The target was the CRISPR type III-B/RAMP module-associated protein Cmr5, from Methanosarcinales.

Here is the target sequence used: MQNLDYLCMKYGQDIPKAKGDENLITKARGVLQENGPYALFLFLEENKKKDSDIASNTCKSLLKLINEKELKPFMNLPQEDKSMKELTDCLIEVSKDIDKLFLFKKIMEQTLLYARYYAKALPESGDKS

And here is the starting binder, a nanobody, numbered sequentially along its chain: QVQLVESGGGLVQAGGSLRLSCAVSGRSLDDFPMGWFRQAPGKEREFVAGITRLGVTTYVADSAKGRFTISRDNAKNSVYLQMDSLKPEDTALYYCAASRSLFIRNPYKASSYDYWGQGTQVTVSS

All the structures and binding effects that follow were predicted by computation, not measured.

The first round changed the binder's leucine 54 to proline, in the CDR2 loop. With proline in place, predicted binding was weaker than for the starting design, our baseline. Leu54 had rested against the target's Lys10, Tyr11 and Asp14, and its backbone had hydrogen-bonded to Asp14. The variant could not be placed reliably on the target, but proline lacks a backbone NH and restricts a loop's shape, either of which could have disturbed those contacts.

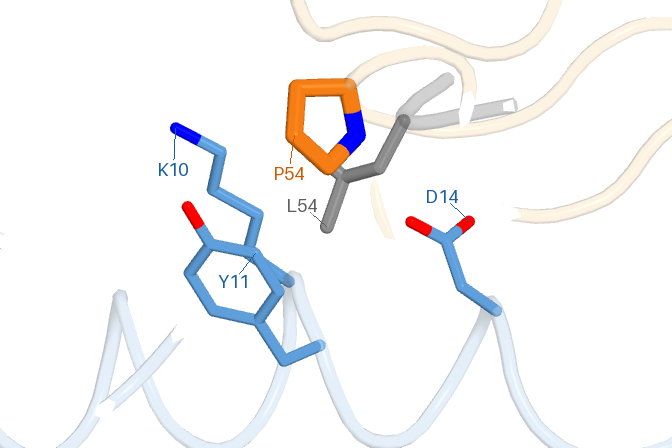
Leucine 54 to proline, with the old side chain in gray, the new one in orange, and the target's Lys10, Tyr11 and Asp14 in blue. Dashes in these pictures mark polar contacts in a single prediction; the text goes by what most predictions agree on, which may be fewer bonds.

Round two stayed in CDR2 and changed threonine 57 to glutamine. This variant's predicted affinity seemed lower than the baseline's. Thr57 had hydrogen-bonded to the target's Asn57 and the backbone of Asp14 and Ile15, while leaning on Lys17. Glutamine's contacts were uncertain. It is polar too, but its longer reach may have overshot partners that a short threonine could meet.

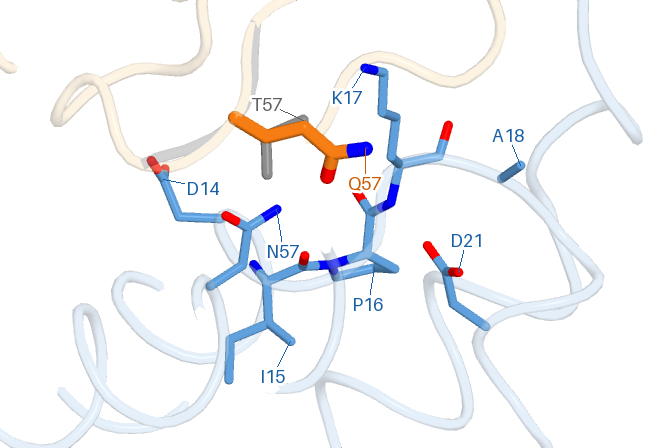
Threonine 57 to glutamine, overlaid on the baseline pose, near target Asp14, Ile15, Lys17 and Asn57.

Round three moved to the binder's CDR3 loop, with alanine 110 to tyrosine. In the model, this left the binder about as sticky toward the target as before. Neither residue made a lasting contact with the target, so the added ring apparently had nothing to grip. The baseline kept its alanine.

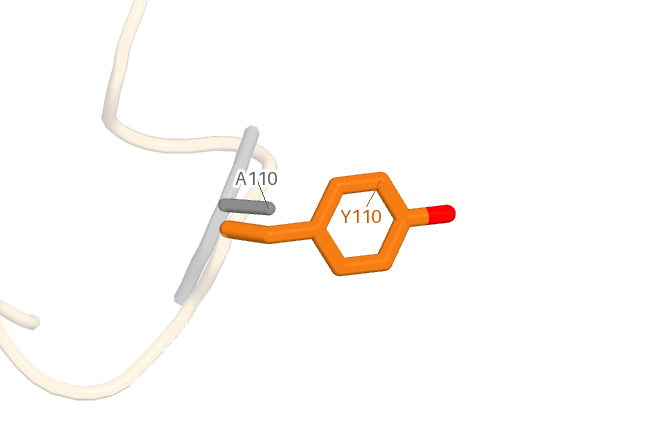
Alanine 110 to tyrosine, with no target residue near enough to draw.

Round four changed the binder's threonine 57 to tyrosine. Computed affinity following this mutation turned out lower, and no dependable bound arrangement emerged. Notice that both residues carry a hydroxyl. Tyrosine, though, holds it at the far end of a bulky ring, probably too far out to reproduce threonine's hydrogen bonds with the target backbone.

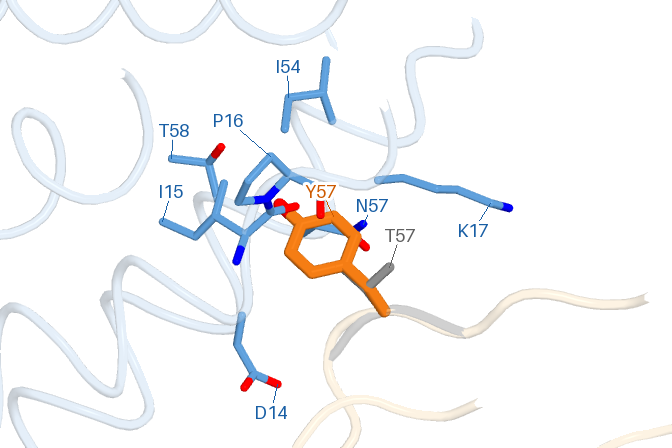
Threonine 57 to tyrosine, overlaid on the baseline pose, near target Asp14, Ile15, Lys17 and Asn57.

Round five changed asparagine 106 to proline, in CDR3. For this variant, expected binding was weaker than the baseline's. Asn106 had only brushed the target's Pro123 and Asp127, and the variant's placement was unclear, so contacts did not explain the loss. Proline may have constrained the loop in a shape that suited the target less well.

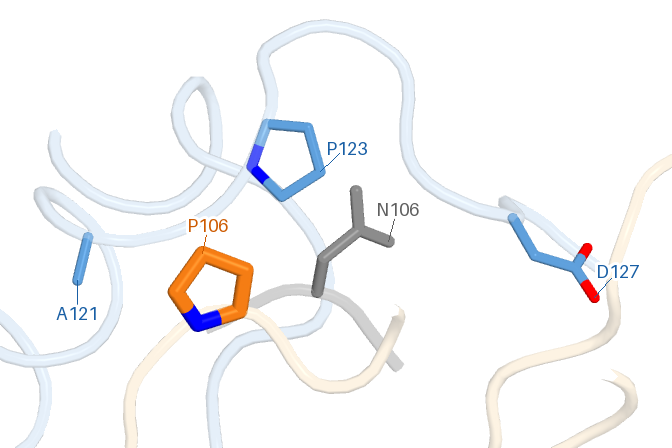
Asparagine 106 to proline, beside target Ala121, Pro123 and Asp127.

Round six changed tyrosine 108 to phenylalanine, also in CDR3. With phenylalanine in place, modelled binding was stronger than for the baseline. Both rings lay against the target's Lys128, so no new contact accounted for the gain. Since the mutation removed only a hydroxyl, one reading is that the ring did the useful work, while the hydroxyl cost something to take out of water. The Phe108 design became the baseline.

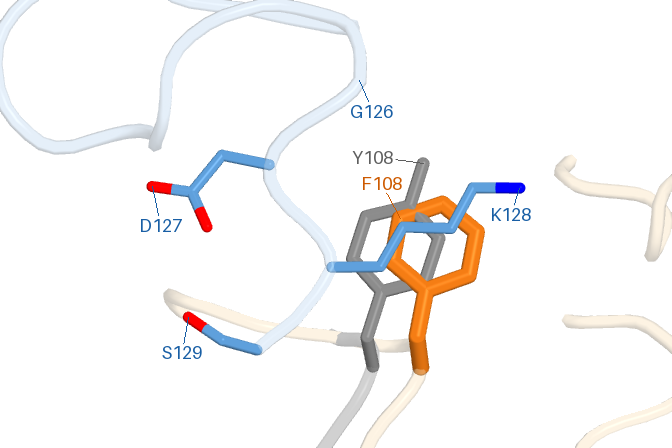
Tyrosine 108 to phenylalanine, beside target Gly126, Asp127, Lys128 and Ser129.

Round seven changed the next binder residue, lysine 109, to asparagine. The variant's computed affinity appeared far lower than that of the new baseline. Lys109 had packed against Ser129, at the very end of the target sequence. The model offered no trustworthy view of the replacement, but asparagine is shorter and uncharged, and may have been unable to hold that tail.

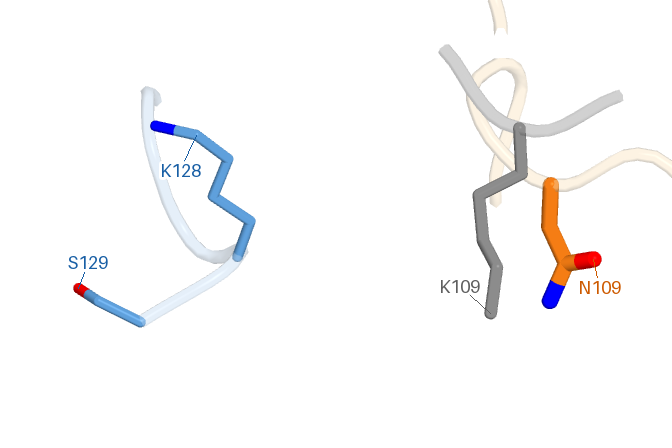
Lysine 109 to asparagine, beside target Lys128 and Ser129.

Round eight returned to CDR2, with glycine 55 to phenylalanine. In the prediction, this rendered the binder much less sticky toward the target. Gly55 had made a backbone hydrogen bond to the target's Asp14, whereas the variant had no well-defined fit. Glycine takes little room and allows unusual backbone angles, so a large ring plausibly crowded the site or distorted the turn.

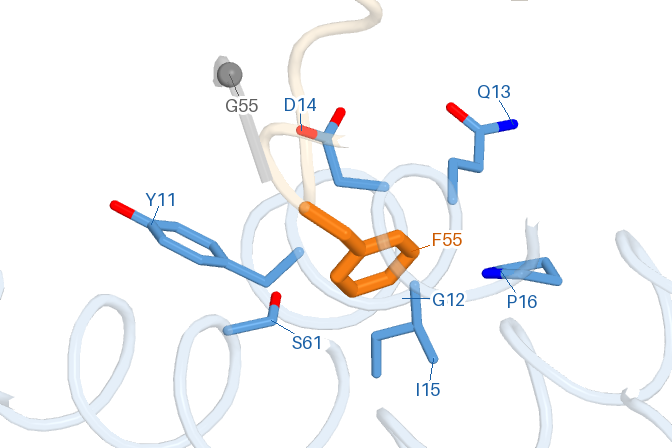
Glycine 55 to phenylalanine, overlaid on the baseline pose, near target Tyr11, Asp14, Ile15 and Ser61.

Round nine changed isoleucine 104 to glycine, in CDR3. Predicted affinity after this mutation came out lower. Ile104 had merely grazed the target's Tyr118 and Leu122, too little to explain the result, and the variant's position was unresolved. Replacing a branched side chain with flexible glycine may have loosened the loop beside the binder's Phe103, which packed on those same residues.

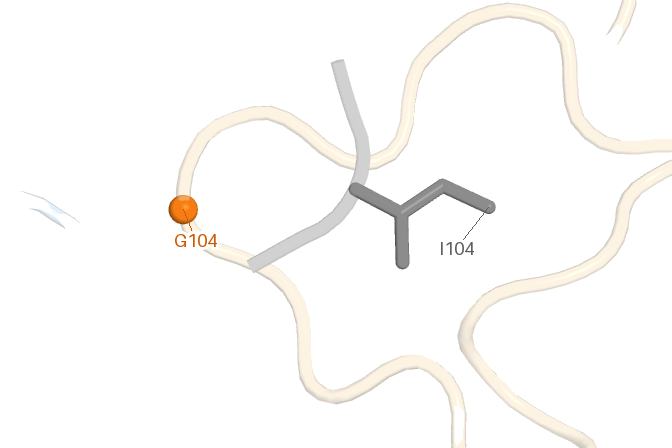
Isoleucine 104 to glycine, overlaid on the baseline pose, with no target residue near enough to draw.

Round ten changed tyrosine 59 to valine, in CDR2. Here, binding was expected to be far weaker than the baseline's. Tyr59 had held the target's Lys17 in two ways, by lying against it and by hydrogen-bonding to its backbone. The new contacts could not be established, but valine has neither the broad ring nor the hydroxyl, and probably gave up both interactions.

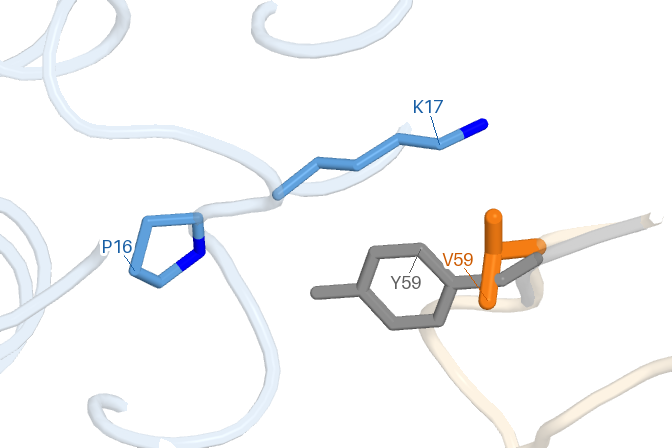
Tyrosine 59 to valine, overlaid on the baseline pose, near target Pro16 and Lys17.

Round eleven changed the binder's leucine 54 to arginine. With arginine there, predicted binding was much weaker than for the baseline, and no convincing complex emerged. You might have imagined a salt bridge to the target's Asp14, but leucine had also packed against Tyr11 and the positively charged Lys10. Taken with the proline result, this suggested a need for nonpolar packing on an ordinary backbone.

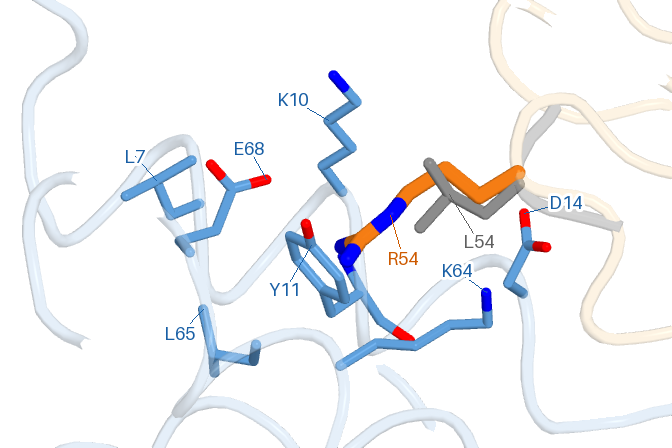
Leucine 54 to arginine, overlaid on the baseline pose, near target Lys10, Tyr11, Asp14 and Lys64.

Round twelve changed arginine 105 to methionine, in CDR3. Compared with the baseline, this variant seemingly had far lower modelled affinity. Arg105 had made only glancing contact with the target's Ala121, Leu122 and Pro123, and methionine's partners were uncertain. The contacts therefore left this large loss unexplained, although arginine might have helped organize the loop.

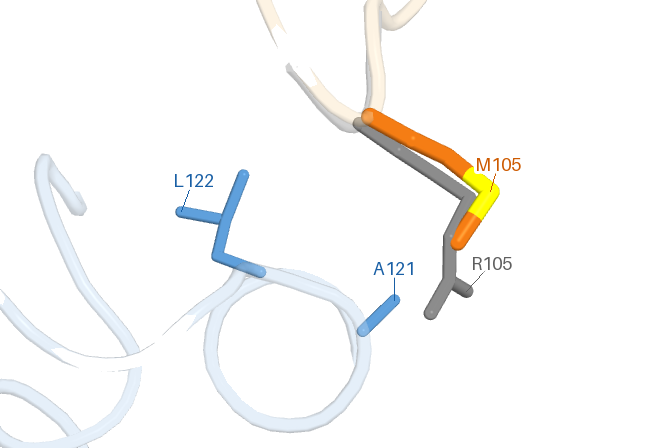
Arginine 105 to methionine, overlaid on the baseline pose, near target Ala121 and Leu122.

Round thirteen changed threonine 52 to isoleucine, in CDR2. As modelled, that made the binder far less sticky, with no settled position on the target. Thr52 had hydrogen-bonded to the target's Asp14. Isoleucine branches as threonine does but has no hydroxyl, so it probably put hydrocarbon where a charged carboxylate needed a polar partner.

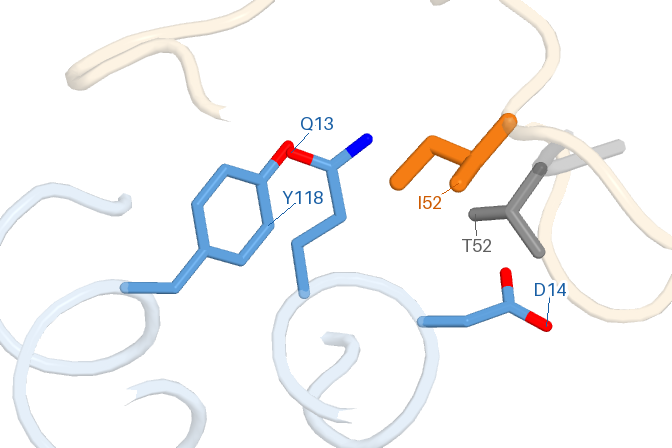
Threonine 52 to isoleucine, beside target Gln13, Asp14 and Tyr118.

Round fourteen changed the binder's threonine 57 to methionine. Computed affinity turned out far lower than the baseline's, and the bound geometry was doubtful. Methionine has no hydroxyl to replace threonine's bonds with the target's Asp14, Ile15 and Asn57. Glutamine, tyrosine and methionine had now all fared worse here, suggesting that small size and hydrogen bonding mattered together.

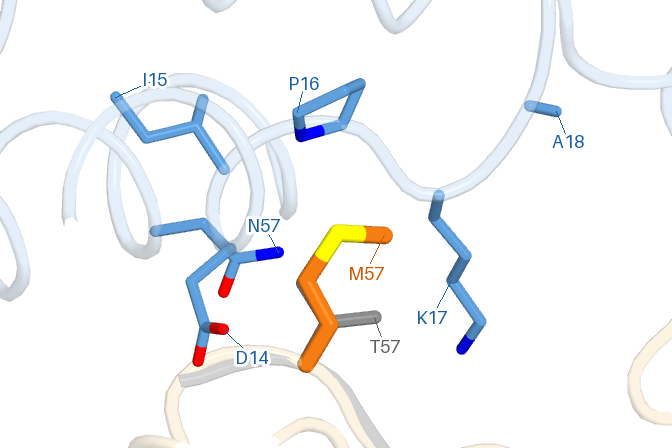
Threonine 57 to methionine, overlaid on the baseline pose, near target Asp14, Ile15, Lys17 and Asn57.

Round fifteen changed leucine 102 to serine, in CDR3. For this variant, expected binding was far stronger than the baseline's. In the baseline, Leu102 had scarcely reached the target's Gln13, whereas Ser102 formed a hydrogen bond with it. A small polar residue likely suited the glutamine's amide better than a bulky, greasy one. Ser102 joined Phe108 in the baseline.

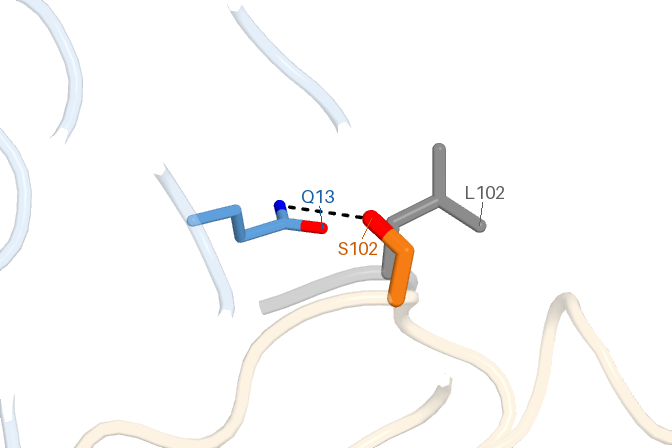
Leucine 102 to serine, beside target Gln13.

Round sixteen changed the binder's phenylalanine 108 to glutamate. With glutamate in place, predicted binding was far weaker than for the baseline. Phe108 had been lying against the target's Gly126 and Lys128, and the variant could not be positioned with any certainty. An acid near a lysine sounds attractive, but any charge pairing apparently failed to repay the loss of the ring. Of the three residues seen here, the least polar did best.

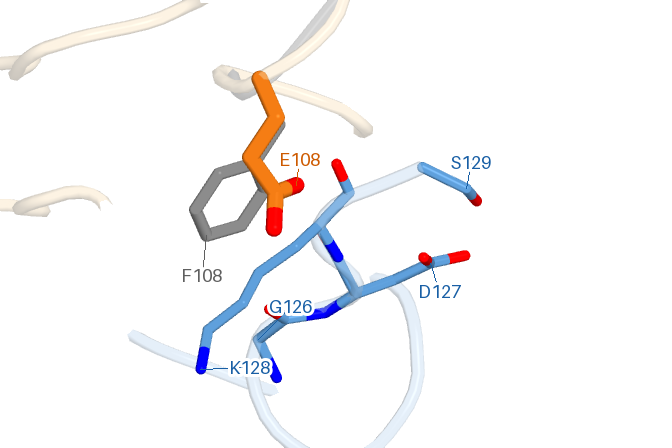
Phenylalanine 108 to glutamate, overlaid on the baseline pose, near target Gly126, Asp127, Lys128 and Ser129.

The best design overall thus carried two mutations, tyrosine 108 to phenylalanine and leucine 102 to serine. It was predicted to bind far more strongly than the starting nanobody, with a confidently modelled interface.

Here is its sequence: QVQLVESGGGLVQAGGSLRLSCAVSGRSLDDFPMGWFRQAPGKEREFVAGITRLGVTTYVADSAKGRFTISRDNAKNSVYLQMDSLKPEDTALYYCAASRSSFIRNPFKASSYDYWGQGTQVTVSS

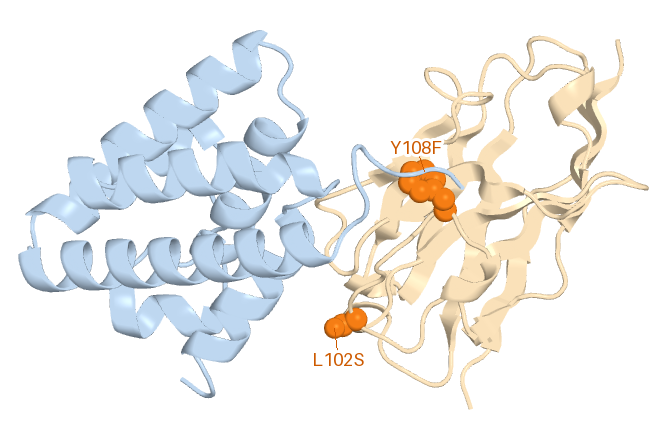
The whole final complex, with the target in pale blue, the binder in pale orange, and the binder's Ser102 and Phe108 side chains as orange spheres.

So what did this target want from a binder? In CDR2, the predictions favored a close fit around the target's Asp14, with hydrogen bonds from Thr52 and from the backbone of binder residues 53 to 56. They preferred small hydroxyl side chains at 52 and 57, nonpolar leucine at 54, glycine at 55, and tyrosine at 59 against the target's Lys17. The binder's Arg53 and Val56 also made extensive contacts, though neither was varied.

In CDR3, the predictions favored a small polar residue at 102 for the target's Gln13, a plain aromatic ring at 108 for its Gly126 and Lys128, and lysine at 109 for its Ser129. The binder's Phe103 packed against the target's Gln13, Tyr118, Ala121 and Leu122, and framework Asp62 formed a salt bridge with target Lys128 in the final model, though both went untested.

Finally, the predictions argued against bulk at binder positions 55 and 57, proline at 54 or 106, and trading packing for charge at 54 or 108. They also favored keeping Ile104, Arg105 and Asn106, where light contact with the target did not make a residue safe to replace.